# Minibinder design against a Bacteroidota DUF4825 protein

The target is a DUF4825 domain-containing protein from Bacteroidota, and the sequence used may represent just one domain of it. Its site spans helices and loops, mixing charged and aromatic side chains with a short run of glycines.

Target sequence: MKLQFNLILSAITFITLSCNDGKKTEKAENETTLNHTKIGSDLEKLKTEASRLRGGGSVKNVELKDGKATITYVKNYSEYKELNPQSNVTEKQLKEYWSSGNAIQKTLVEGSVKLMKNLDFINQVEITIPFENENYNINVKKEELEKFIRKDFSEITNTWTESFIDPYVYNKKGRQEFYNKFNNKK

The starting design, a 64-residue minibinder: MLKFFYDPEENRLKGIIEEGGKIIDHESVPASVKSKEELEKLIEEQSSEEELKKEFYEFAEKFL

Predicted starting complex, target first:
Amino acid sequence: MKLQFNLILSAITFITLSCNDGKKTEKAENETTLNHTKIGSDLEKLKTEASRLRGGGSVKNVELKDGKATITYVKNYSEYKELNPQSNVTEKQLKEYWSSGNAIQKTLVEGSVKLMKNLDFINQVEITIPFENENYNINVKKEELEKFIRKDFSEITNTWTESFIDPYVYNKKGRQEFYNKFNNKK
Amino acid sequence: MLKFFYDPEENRLKGIIEEGGKIIDHESVPASVKSKEELEKLIEEQSSEEELKKEFYEFAEKFL
Repeated sequence: MKLQFNLILSAITFITLSCNDGKKTEKAENETTLNHTKIGSDLEKLKTEASRLRGGGSVKNVELKDGKATITYVKNYSEYKELNPQSNVTEKQLKEYWSSGNAIQKTLVEGSVKLMKNLDFINQVEITIPFENENYNINVKKEELEKFIRKDFSEITNTWTESFIDPYVYNKKGRQEFYNKFNNKK
Repeated sequence: MLKFFYDPEENRLKGIIEEGGKIIDHESVPASVKSKEELEKLIEEQSSEEELKKEFYEFAEKFL
């Protein structure tokens, strides 16, 4: 699974070489093309990682600005089918997945930190999951996460299971505490 | 499509429903699970489809 993802990123790099082949004006365009390709590559990496989050087939919008990832999920089945016209997932299946209290919070808590772990250019993640006329949201800055867990980020990622996954994703009390800390409600 | 695998980074056994490279649904338990009772409890606490839960249990119990 992860090995296939890495190979896809290598293919994106190959496409960059094709862009260098296609246009006029020499050195200035090459430098501008490389900068544009790097920015587009980071956004494409973020989109790929977002599609691999829990419920990633429901990700509608992905934005990257100044190291902040902003992820928005579809609000209903109509939007889901627009994104996934050949999907065999039914409206009932999608609703049942999100209607359990664990799926939304696991997605918000795990997704916010996993994106920063997997993408070193991201230092803040905001995720919004609309469901049944409510917007469930999390907004996690790397430095606030470090204060909350009382470990620096490199330690969190180096001891991933013990520092984050087990206590905050797969523990109901810890997941609730994490969500309460970082959701955008006043 | 159902896929079952071990995730060495998280030390977890995982089951996913995947379509077009995107994850639709997800189950997981620690690879350190030692009993059927613990495995059943952990799977039941998750919010996945009943067919995924059943097939994931059959996969995961092989590692007990």

All structures here are models, and every effect on binding is predicted from them rather than measured. Each round changes the parent sequence, meaning the best design so far, and is judged against it.

## Round 1: Ser47Lys

Binder Ser47 sits in a loop, in marginal contact with target Tyr97, Ser100 and Ala103. With lysine there, predicted affinity decreases, and the swap is dropped. The variant has no reliable placement on the target. A long, charged side chain may fit this spot poorly, though no contacts confirm it.

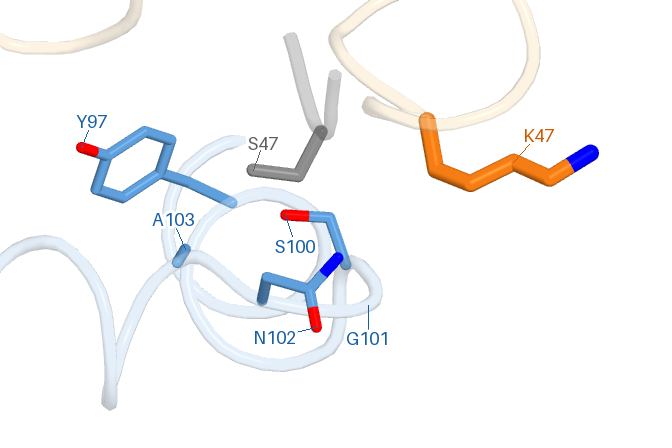
Ser47Lys near target Tyr97, Ser100 and Ala103, with the old side chain in gray, the new one in orange and target residues in blue. Here and below, any dashes link polar atoms that lie close in one sampled model; a bond that most other predictions lack is treated as absent in the text.

## Round 2: Ile16Thr + Ile23Leu

Binder Ile16, in the second strand, grazes target Arg52. Ile23, in the third, rests against that arginine and forms backbone-to-backbone hydrogen bonds with target Ser51, Gly56 and Gly57. The pair is predicted to diminish binding, so the parent stands. The modelled complex becomes uncertain. Leucine favors strands less than isoleucine and threonine is more polar, so either swap could unsettle the sheet.

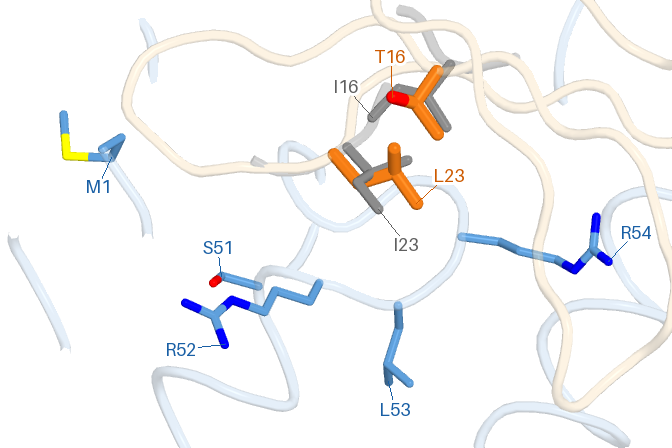
Ile16Thr + Ile23Leu near target Ser51, Arg52, Leu53 and Arg54.

## Round 3: Asp25Ala

In the binder's third strand, Asp25 lies against target Tyr97. The alanine variant is predicted to bind more tightly and becomes the parent sequence. Ala25 keeps the same contact. A methyl group probably suits the aromatic ring better than a carboxylate, which is costly to shield from water.

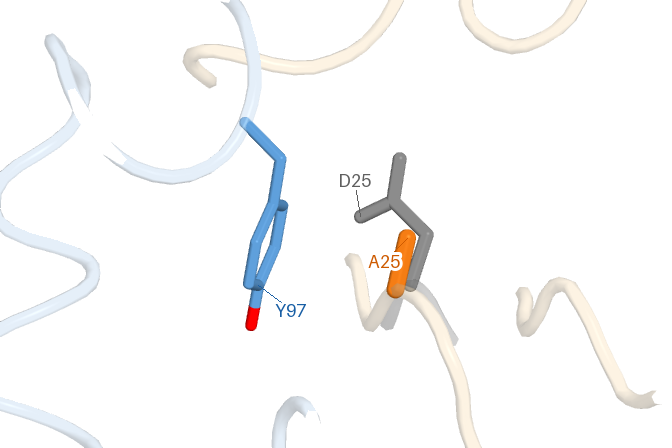
Asp25Ala beside target Tyr97.

## Round 4: Glu10Lys

Binder loop residue Glu10 leans on target Ile165 and sits near the like charge of target Glu110. Reversing its charge is computed to be strongly unfavorable, and glutamate stays. No dependable binding arrangement emerges. Lysine might have been expected to pair with Glu110, so that neighboring charge alone is a poor guide here.

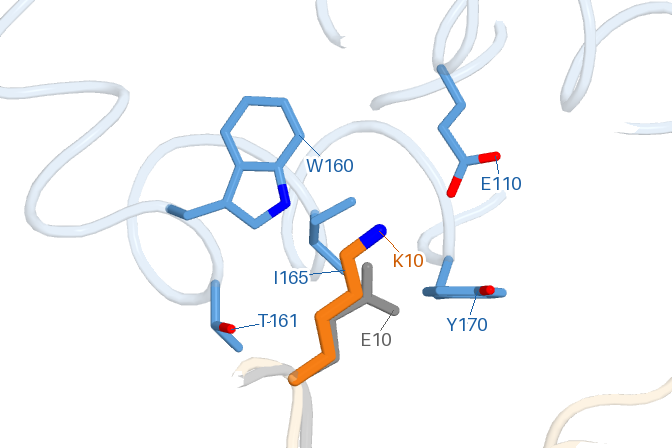
Glu10Lys, with the variant overlaid on the earlier design's pose, near target Glu110, Trp160 and Ile165.

## Round 5: Gln46Met

Gln46, in a binder loop, only brushes target Gly101 and Lys106. Predicted affinity increases with methionine, which is carried forward. Met46 itself just skims target Ser100, but binder Ser47 now settles against target Tyr97, while binder His26 loses a hydrogen bond to target Arg54. The benefit may be indirect, through a shift of the loop.

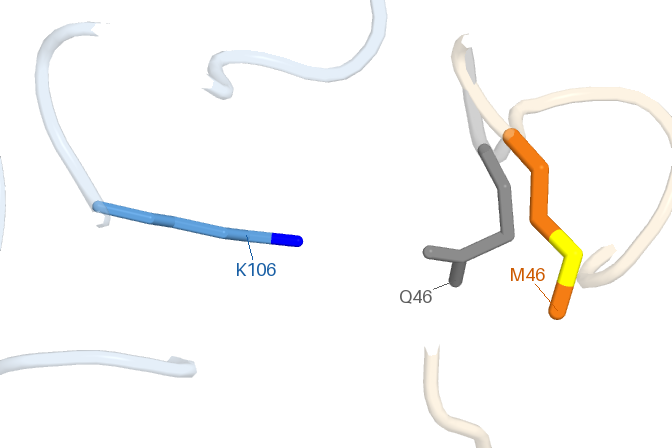
Gln46Met near target Lys106.

## Round 6: Ile24Leu

Ile24, in the binder's third strand, nestles against target Tyr80 and Val89. Its isomer is predicted to bind much more weakly and is set aside. Leu24 makes only glancing contact with these residues and with target Gly55, Gly57 and Tyr97. Binder Glu9 gains a salt bridge to target Lys117, and binder His26 a backbone hydrogen bond to target Arg54, but these do not compensate. The hydrophobic patch appears to need isoleucine's particular shape.

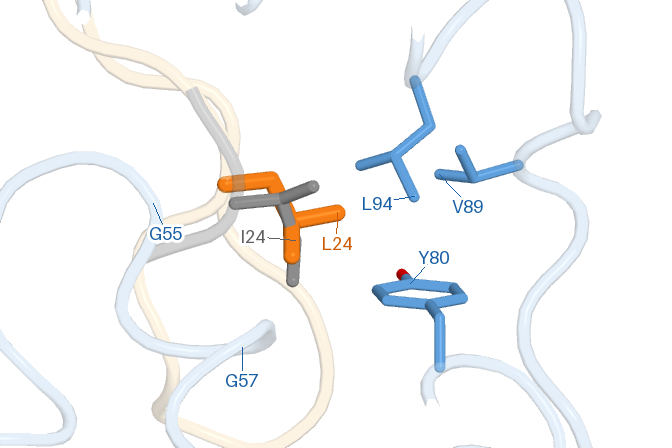
Ile24Leu among target Tyr80, Val89 and Leu94.

## Round 7: Glu9Gly

In the current parent, binder loop residue Glu9 hydrogen-bonds through its backbone to target Thr161. Glycine is predicted to diminish binding and is not kept. The backbone bond survives, so the cost may come from a more flexible loop or from losing a charge that reaches target Lys117 in some models.

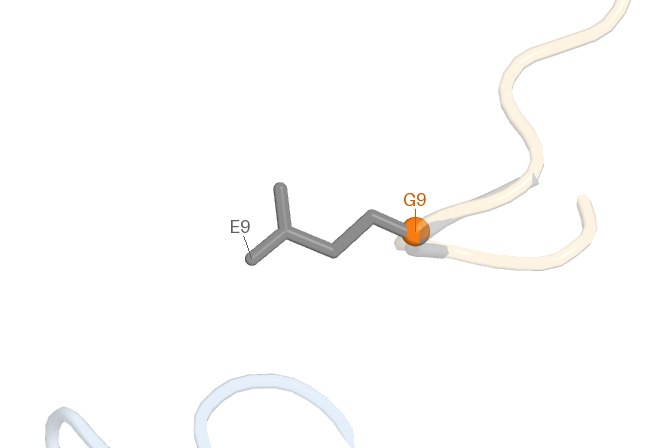
Glu9Gly, with the old binder overlaid on the new pose and no target residue close enough to be drawn.

## Round 8: Glu9Phe

The same binder glutamate, with its backbone bond to target Thr161, now becomes phenylalanine. Predicted affinity decreases sharply, leaving the parent in place. The variant cannot be positioned with confidence. As with glycine, the negative charge is gone, and the bulky ring may also be hard to accommodate.

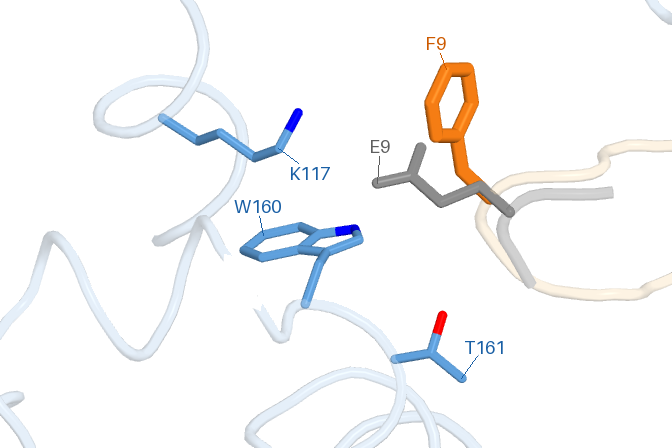
Glu9Phe near target Lys117, Trp160 and Thr161.

## Round 9: Glu18Met

Glu18, in the binder's second strand, forms a salt bridge with target Arg52. Methionine is computed to be highly unfavorable and is discarded. Met18 finds no lasting partner, and binder Gly21 loses its backbone hydrogen bond to Arg52, although binder Glu9 gains the bridge to target Lys117. Glu18 probably holds the arginine where the binder's backbone can also engage it.

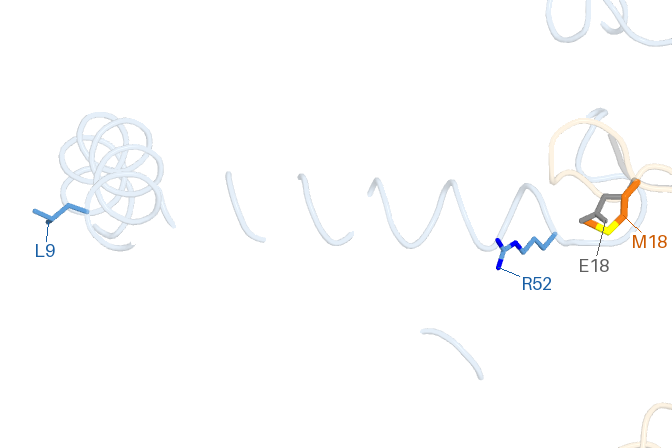
Glu18Met near target Arg52 and Leu9.

## Round 10: Glu9Tyr

Tyrosine replaces binder Glu9, whose backbone bonds to target Thr161. This variant is predicted to bind more weakly, and Glu9 remains. Tyr9 preserves the backbone bond, and its hydroxyl may explain why it costs less than phenylalanine. Glycine and both aromatics lack a negative charge, suggesting that the charge matters.

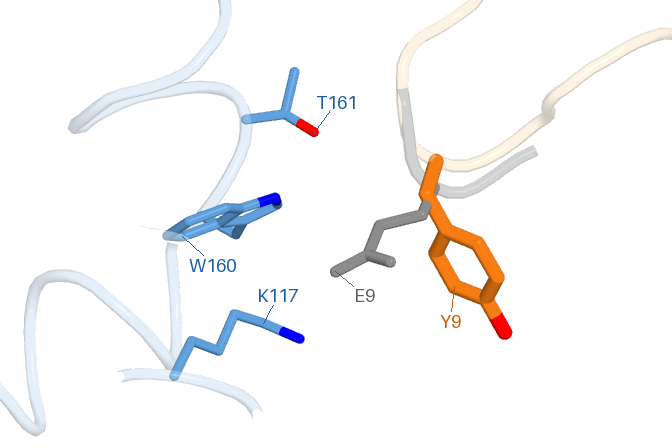
Glu9Tyr near target Lys117, Trp160 and Thr161.

## Round 11: Glu10Ser

Binder Glu10, lying against target Ile165 and close to target Glu110, is shortened to a neutral serine. The swap is computed to be unfavorable and is left behind. Ser10 scarcely reaches target Thr161 and Ile165, while binder His26 gains a backbone hydrogen bond to target Tyr97. Since the long lysine also loses, this position seems to value glutamate's chemistry as well as its reach.

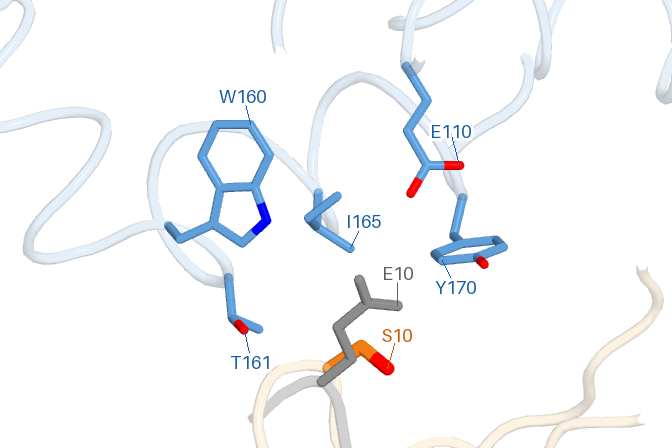
Glu10Ser near target Glu110, Thr161 and Ile165.

## Round 12: Lys14Glu + Ala25Ser

Binder Lys14, in the second strand, lightly touches target Tyr170, and binder Ala25 rests on target Tyr97. Together the swaps are predicted to diminish binding greatly, and neither is retained. The models give no trustworthy complex. A hydroxyl against Tyr97 would fit the idea that position 25 prefers a nonpolar group, but the charge reversal could equally be responsible.

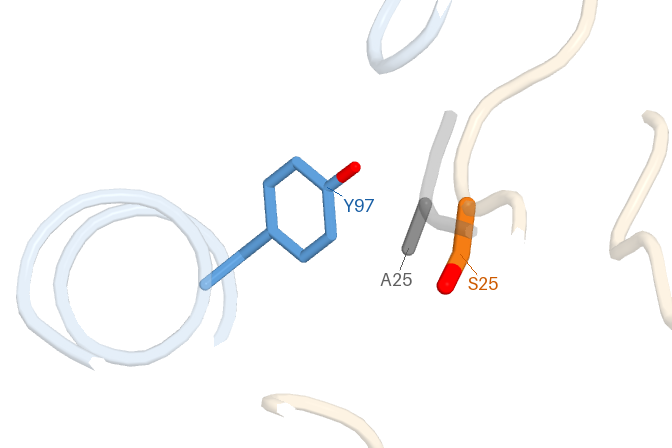
Ala25Ser, one of this round's swaps, beside target Tyr97.

## Round 13: Glu49Leu + Phe56Leu

Binder loop residue Glu49 lies against target Gln93 and hydrogen-bonds to it. Phe56, in the binder's second helix, has no consistent target contact. The combination is predicted to boost binding and becomes the parent sequence.

Leu49 gives up the hydrogen bond but presses against both Gln93 and target Tyr97, while Leu56 still lacks a steady partner. Binder Glu9 gains the salt bridge to target Lys117, and binder His26 gains backbone hydrogen bonds to target Arg54 and Tyr97. Binder Ser47 loses a hydrogen bond to the Tyr97 backbone. More nonpolar cover for Tyr97 is a plausible explanation, but neither swap is tested alone, and Leu56 could act through the fold.

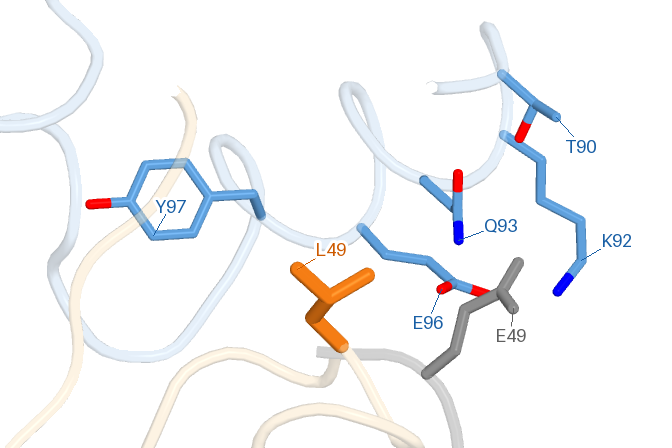
Glu49Leu, one of this round's swaps, near target Gln93, Glu96 and Tyr97.

## Round 14: Lys22Phe

Lys22, in the binder's third strand, lies along target Ser51 and Gly57 and hydrogen-bonds to target Asn84. With phenylalanine, predicted affinity decreases steeply, so lysine is kept. The ring still meets Ser51 and Gly57 but cannot make the hydrogen bond. Target Arg52 also loses its salt bridge to binder Glu18 and its bond to the binder's Gly21 backbone, suggesting that the bulk disturbs this whole corner.

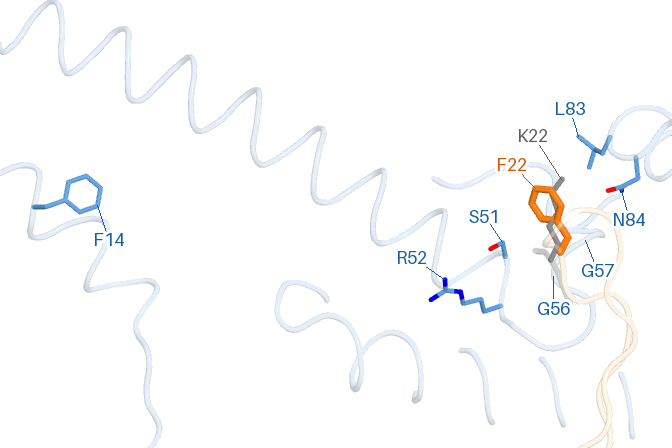
Lys22Phe near target Ser51, Arg52, Gly57 and Asn84.

## Round 15: Lys3Glu + Glu18Ala

Lys3, in the binder's first strand, makes no regular target contact, while binder Glu18 pairs with target Arg52. The variant is predicted to bind far more weakly, and the parent is unchanged. Neither new residue holds a target contact, and the bond from binder Gly21 to Arg52 disappears again. Binder Ser48 loses a hydrogen bond to target Ser100, which binder Ser47 now leans on. The resemblance to Glu18Met points to the missing salt bridge, though Lys3Glu may contribute.

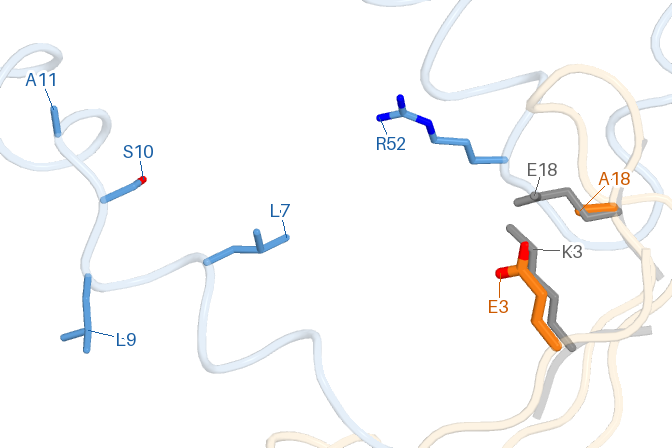
Lys3Glu + Glu18Ala, with target Arg52, Leu7 and Leu9 among the residues drawn.

## The resulting design

The best design comes from round 13 and carries Asp25Ala + Gln46Met + Glu49Leu + Phe56Leu. Its interface is modelled with confidence, and it is predicted to bind much more tightly than the starting design.

Its sequence: MLKFFYDPEENRLKGIIEEGGKIIAHESVPASVKSKEELEKLIEEMSSLEELKKELYEFAEKFL

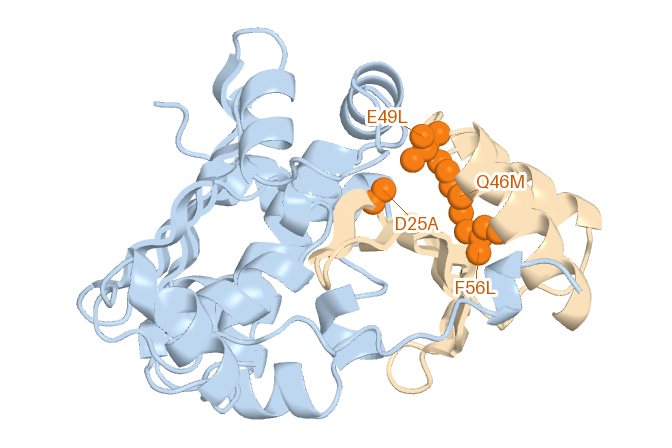
The whole final complex, with the target in pale blue, the binder in pale orange and side chains that differ from the start as orange spheres.

## What this target wants from a binder

The predictions favor a strand whose backbone pairs with target Ser51, Gly56 and Gly57, as binder Ile23 does. Beside it, they favor isoleucine at binder position 24 against target Tyr80 and Val89, lysine at 22 reaching target Asn84, and glutamate at 18 holding target Arg52. Leucine at 24, phenylalanine at 22 and loss of the acid at 18 all come with large predicted costs.

Around target Tyr97, the models favor nonpolar side chains: alanine at binder position 25 and, less certainly, leucine at 49. Nearby, methionine is preferred to glutamine at 46, and serine to lysine at 47.

Toward target Lys117, Trp160, Thr161 and Ile165, the predictions favor keeping binder Glu9 and Glu10, despite the nearby target Glu110. They argue against glycine or aromatics at position 9, and against lysine or serine at position 10.